Side-chain chemistry at the surface of a HicB-like antitoxin

How can a small protein cover greasy side chains when charged ones stand right beside them? Burying hydrocarbon is favorable, but taking water from a charge is costly unless a partner replaces it. The target here, a HicB-like antitoxin domain-containing protein from Candidatus Diapherotrites, posed that problem: its site joined a helix of mixed charged and nonpolar residues to strands bearing tyrosines.

Target sequence: MVGVYEVVIEKETETGQYYATVPLLPGCYSYADTLEGLVENMKEAISLHLEVLKEKNEFISNNEVFGLVKVSV

Starting binder, an 88-residue miniprotein: SMPMRIMRTVRRKLHPLKKGIDVKNVSSGMIDLLNLLKKKVSYSKEARDLIDKAVKDLEIIVRTGKLDVIDDIERLVNELNKVVKRLQ

Structure prediction before any mutation:
């Protein structure tokens, strides 16, 4: 399984580290000190996540990531 | 190598676990990766035993959401990384 996956990036204010999750791949997570490093770590994490799904004969969600919005409360 | 790729990803997942982020999904993903690793290093009893122990602890997190075992998991994953590195 190959493809393009949306990655949501957060920056931890205390450490300055970047975290990323993949909405369509629950539990697929990584972190890095730089955005460039984060992208590389996420490529590795996504690739292995997809390999695990293939090994387990499991499918990826049919949902689409439609967008990100900010909501005040 | 595939075993070292798996180990890097497993070790990075310790980070969200220690922060309490999405712990059930992260732990389930770690179990899946460790089971994949076990196939790749099945010839090493030392690696298999460490994997089995780490998976047993991770299953507690998947079942309960509680992180009482996190220090033991970190110790086992660090030992496993050393073993896998020597096998390469």

All structures and binding outcomes here were predicted, and none was measured. Each variant was built on the running best, at first the starting binder, and compared with it.

1. With R8H, I21L and D32N, the binder underperformed in silico. Its Arg8, in the first helix, had formed a salt bridge with target Glu44, which the shorter, mostly neutral histidine did not replace. In the second helix, Asn32 reduced a salt bridge with target Lys56 to a hydrogen bond. The lost charge pairs probably outweighed new contacts such as that of loop residue Leu21 with target Tyr19.

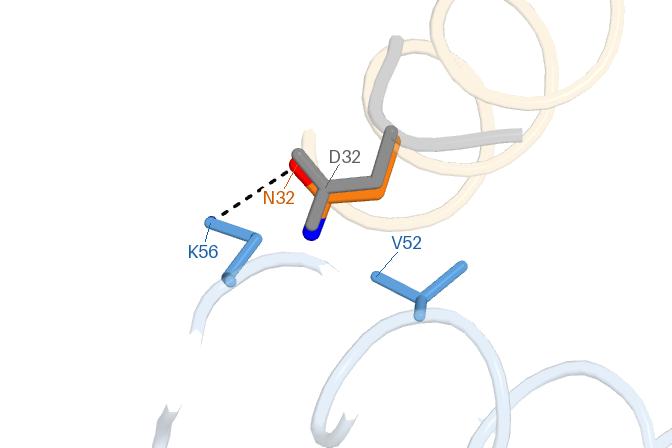
D32N beside target Val52 and Lys56, with the old side chain gray, the new one orange and target residues blue. The close-ups each come from a single predicted structure, whose polar contacts are dashed; the text counts only contacts that most of the models share.

2. The pair I6L and D32Y was expected to hurt badly. Binder Ile6 had rested on target Leu48, while Asp32 had met target Val52 and Lys56. Tyrosine brought bulk and removed a negative charge, but the variant could not be placed reliably on the target, so neither edit could be singled out.

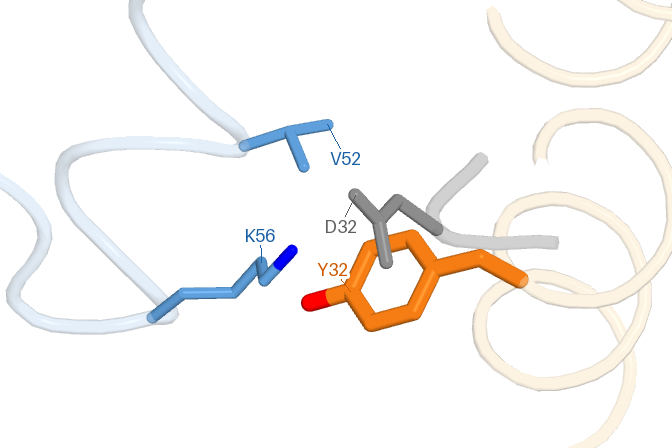
D32Y with target Val52 and Lys56.

3. Combining R5Y and H15Y produced a variant that underperformed by a wide margin in silico. In the first helix, Arg5 had lain along target Glu44 and Leu48 and hydrogen-bonded to Ser47; tyrosine only grazed that patch. Binder Tyr15 kept the histidine's contacts with target Tyr19 and Tyr31 and added a hydrogen bond to Gln17. However, binder Pro16 and Asn25 lost their contacts, suggesting that the rings disturbed the fit.

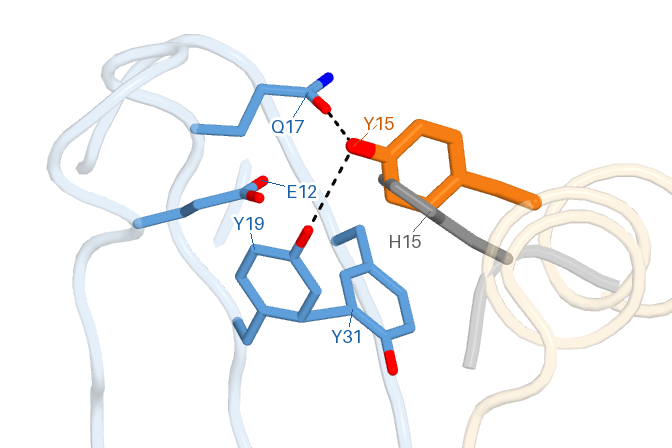
H15Y among target Glu12, Gln17, Tyr19 and Tyr31.

4. T9E, K13L and L33W were together expected to hurt. Binder Thr9 had fitted against target Ala45 and Leu48. Glutamate there put a negative charge near target Glu44, which also lost its salt bridge to binder Arg12, so repulsion was a plausible cause. Binder Leu13 traded a hydrogen bond to the backbone of target Gly27 for contact with Tyr29, and binder Trp33 stayed on target Leu48.

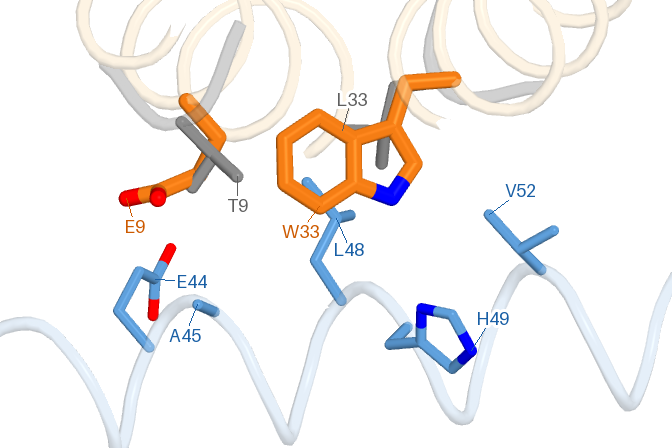
T9E and L33W near target Glu44, Ala45, Leu48, His49 and Val52.

5. The variant carrying R8K, P16R and K19N fell far short of the running best in silico. Along the first helix, these edits altered the partner of target Glu44, put a long cation where proline had touched target Tyr29, and removed the lysine that paired with target Glu12. No dependable complex emerged to show which mattered most.

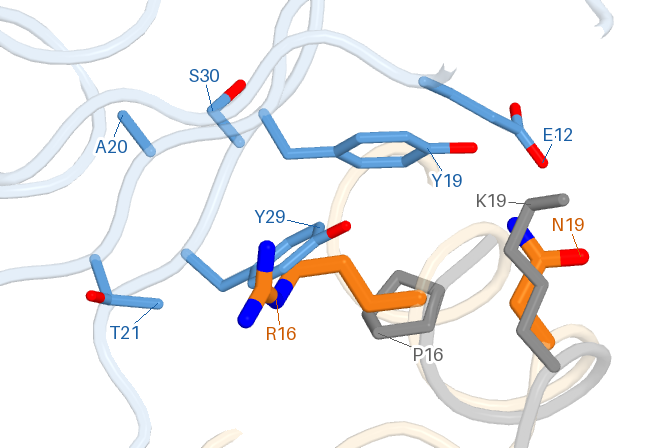
P16R and K19N laid onto the earlier design's pose, near target Glu12, Tyr19, Tyr29 and Ser30.

6. I6W with K19T underperformed in silico. Binder Trp6 still reached target Leu48, although binder Leu33 no longer did. Lys19 had done double duty, laying its hydrocarbon stem against target Tyr19 and offering its charge to Glu12. Threonine, short and neutral, did neither, and binder His15 also lost its packing against that tyrosine. Either edit could have contributed.

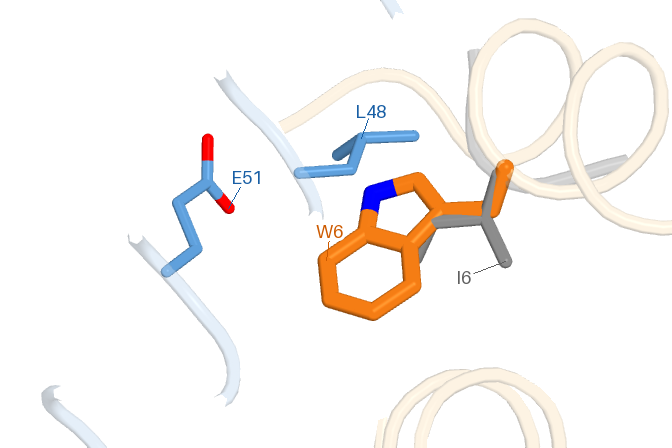
I6W beside target Leu48 and Glu51.

7. A large penalty was expected from R8L, R12K and D32V. Binder Arg12 had lain against target Tyr31, hydrogen-bonded to Asn41 and joined Arg8 in pairing with Glu44. Lysine retained the charge but lacked arginine's flat, branched hydrogen-bonding group, while leucine and valine could not form salt bridges at all. This explanation remained an inference, since the variant's placement was uncertain.

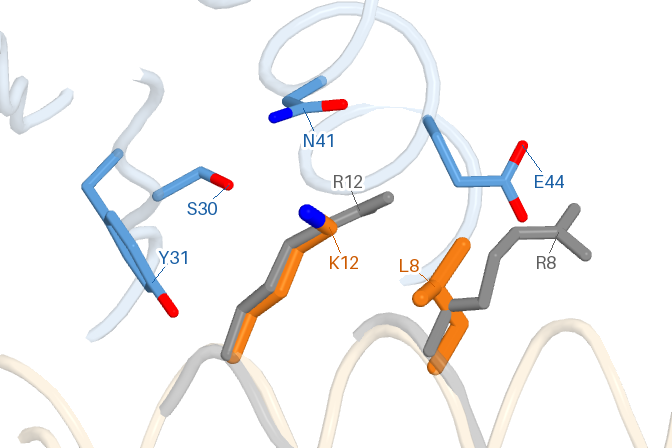
R12K and R8L with target Ser30, Tyr31, Asn41 and Glu44.

8. R5Q, R12S and D22E gave a binder that underperformed in silico. Its Ser12 still touched target Tyr31 but no longer reached Asn41 or Glu44. Binder Gln5 remained against target Glu44 and Leu48 without the hydrogen bond to Ser47. In the binder's loop, Glu22 gained a hydrogen bond to target Tyr29, apparently too little to offset the losses.

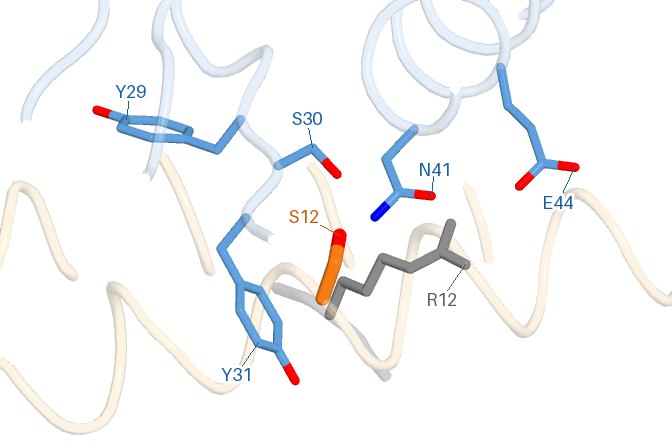
R12S near target Tyr29, Ser30, Tyr31, Asn41 and Glu44.

9. The set P16V, N25D and K40R outperformed the running best by a wide margin in silico. Binder Pro16 had touched only target Tyr29, whereas valine spread across Tyr19, Tyr29 and Ser30, a good setting for a compact nonpolar group. In the second helix, Asp25 merely brushed target Pro26 and Gly27, and Arg40, like the lysine before it, had no lasting partner. Valine was the likeliest contributor, though it was not tested alone. All three edits were carried forward.

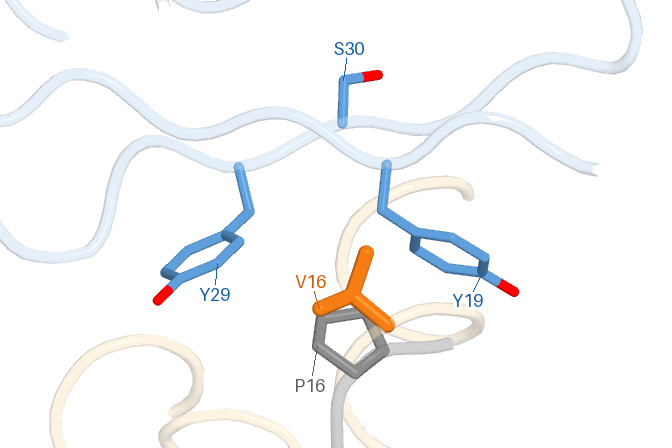
P16V against target Tyr19, Tyr29 and Ser30.

10. R5A and D25N were expected to help, and both entered the running best. Binder Ala5 kept a contact with target Glu44 but gave up those with Ser47 and Leu48, while the restored Asn25 only skimmed target Gly27. The contacts did not explain the gain, although alanine's preference for helices may have played a part. Arginine was evidently dispensable at position 5.

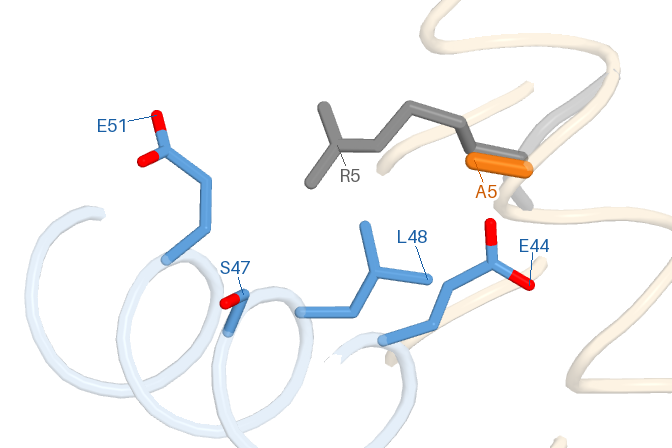
R5A near target Glu44, Ser47, Leu48 and Glu51.

11. Adding M2N and I6W made the binder underperform in silico. Near the start of the first helix, Met2 had leaned on target Glu51, a contact that the shorter, polar asparagine lost. Binder Trp6 reached both Leu48 and Glu51 on the target. As in variant 6, the large ring came with no net benefit, but it again shared responsibility with another edit.

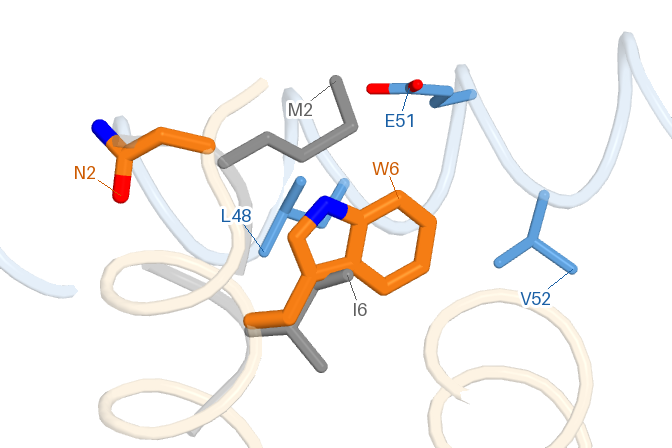
I6W and M2N with target Leu48, Glu51 and Val52.

12. R8L, R12K and H15Y were expected to hurt severely. The binder again lost both arginines facing target Glu44, this time along with the histidine beside target Tyr19 and Tyr31. As in variant 7, no convincing arrangement of the complex was found. Asp32 was intact here, so suspicion fell on the shared arginine edits, though H15Y had also appeared in a poor variant.

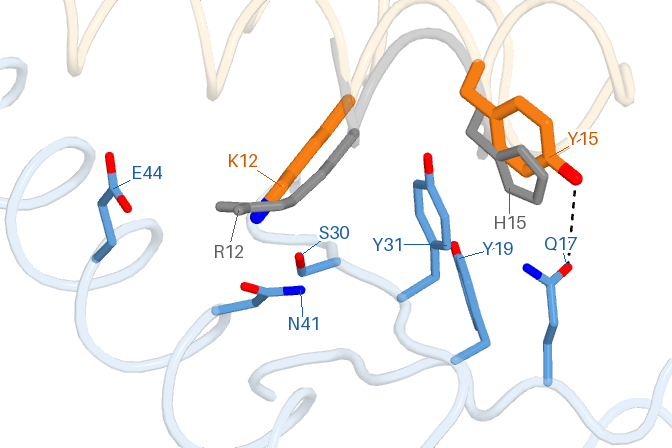
R12K and H15Y among target Gln17, Tyr19, Tyr31, Asn41 and Glu44.

13. With V26I and N35R, both in the second helix, the binder performed about level with the running best in silico. Isoleucine touched target Tyr29 just as valine had, and position 35 made no persistent contact with either side chain. Such similar contacts fitted the neutral result, and neither edit was kept.

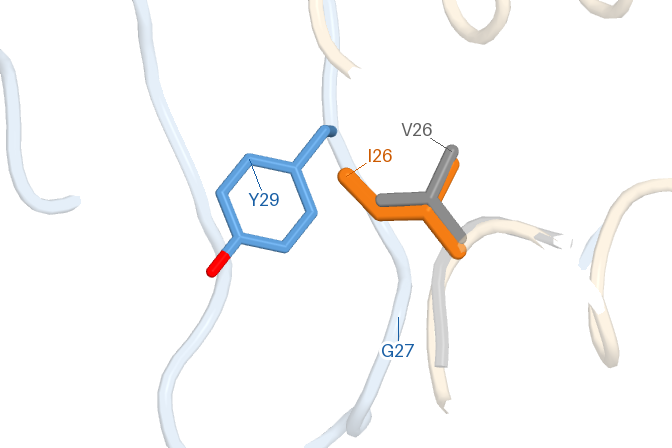
V26I beside target Gly27 and Tyr29.

14. The combination of R12W, V16I and K39I underperformed heavily in silico. Binder Trp12 covered target Ser30, Tyr31 and Asn41, but lost arginine's hydrogen bond to Asn41 and its salt bridge to Glu44. Of valine's partners, binder Ile16 retained only target Tyr29. In the second helix, Ile39 gave up a salt bridge with target Glu55. Nonpolar bulk seemed a poor substitute for matched charges.

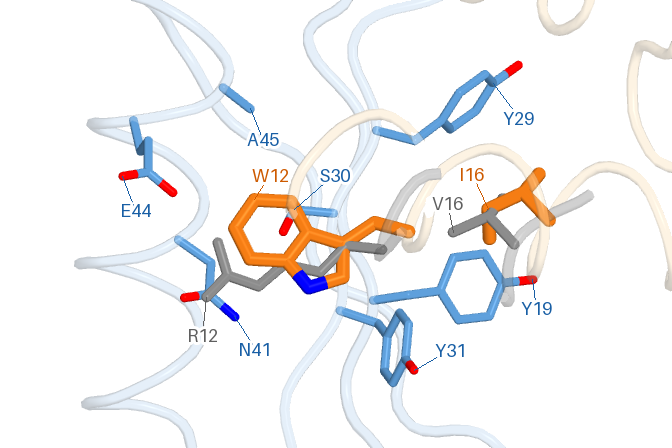
R12W and V16I near target Tyr19, Tyr29, Ser30, Tyr31, Asn41 and Glu44.

15. K13M together with N25D outperformed the running best in silico, and both were retained. Binder Met13 exchanged lysine's hydrogen bond to the backbone of target Gly27 for packing against Tyr29, a ring suited to methionine's flexible, nonpolar chain. Binder Asp25 also met that ring as Val16 and Ile21 left it. Leu13 had made a similar exchange in variant 4, where other edits may have masked any benefit, so the credit stayed with the pair.

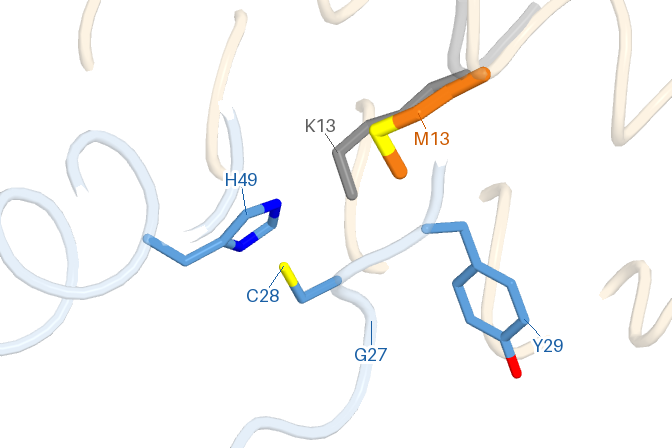
K13M with target Gly27, Cys28, Tyr29 and His49.

16. R8K, D22F and G29T were expected to hurt considerably. Binder Lys8 kept its charge yet scarcely reached target Glu44. In the loop, Phe22 still touched target Tyr29 but could not repeat aspartate's hydrogen bond to it. Binder Thr29, in the second helix, gained a hydrogen bond to the backbone of target Gly27. Meanwhile binder Met13 lost its contact and His15 its hydrogen bond to target Tyr19, suggesting a wider disturbance.

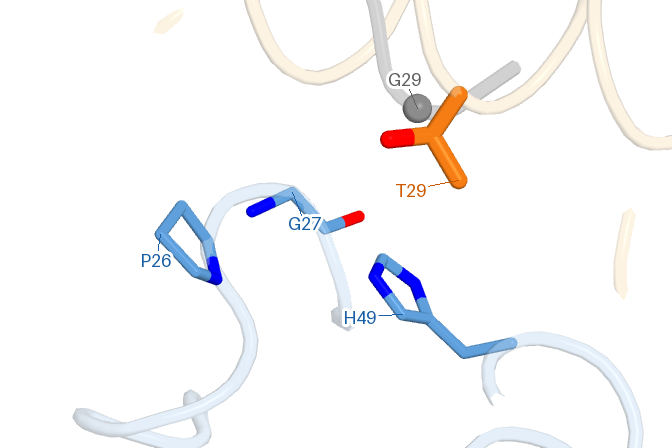
G29T near target Pro26, Gly27 and His49.

The best design overall was variant 15, which differed from the start by R5A, K13M, P16V, N25D and K40R. It far outperformed the starting binder in silico, and its interface was predicted with confidence. In this model, binder Arg40 formed salt bridges with target Glu51 and Glu55, which had been absent when it was introduced.

Final sequence: SMPMAIMRTVRRMLHVLKKGIDVKDVSSGMIDLLNLLKKRVSYSKEARDLIDKAVKDLEIIVRTGKLDVIDDIERLVNELNKVVKRLQ

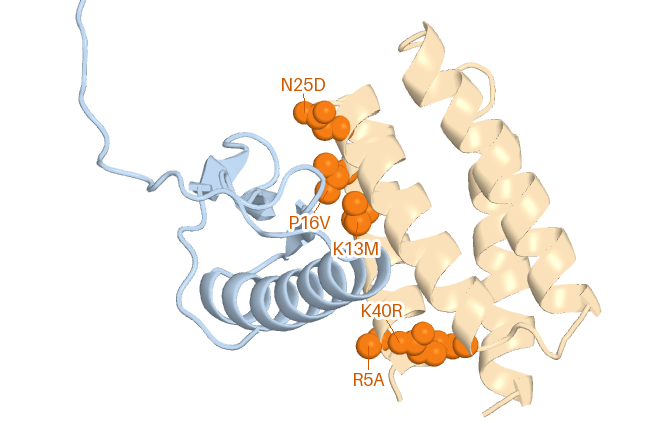
The whole final complex, with the target pale blue, the binder pale orange and side chains that differ from the start as orange spheres.

Against the target's helix, the predictions favored arginines at binder positions 8 and 12, both paired with target Glu44, with Arg12 also engaging Asn41 and Tyr31. Modest side chains at binder positions 5, 6, 9 and 33 surrounded target Leu48. Complementary charges completed this face: binder Asp32 for target Lys56, and binder Lys39 and Arg40 for the nearby glutamates.

Against the strands, the predictions favored nonpolar Met13 and compact Val16 on the binder, meeting target Tyr29 and Tyr19 respectively. Binder His15 and Asp22 supplied hydrogen bonds to the tyrosines, and Lys19 paired with target Glu12. Since edits always came in groups, these preferences were inferences. The changes to avoid, as computed, were replacing Arg8 or Arg12, even with lysine; removing the charges at positions 19, 32 or 39; placing an acid at position 9; and adding large aromatic rings, which never featured in an improved variant.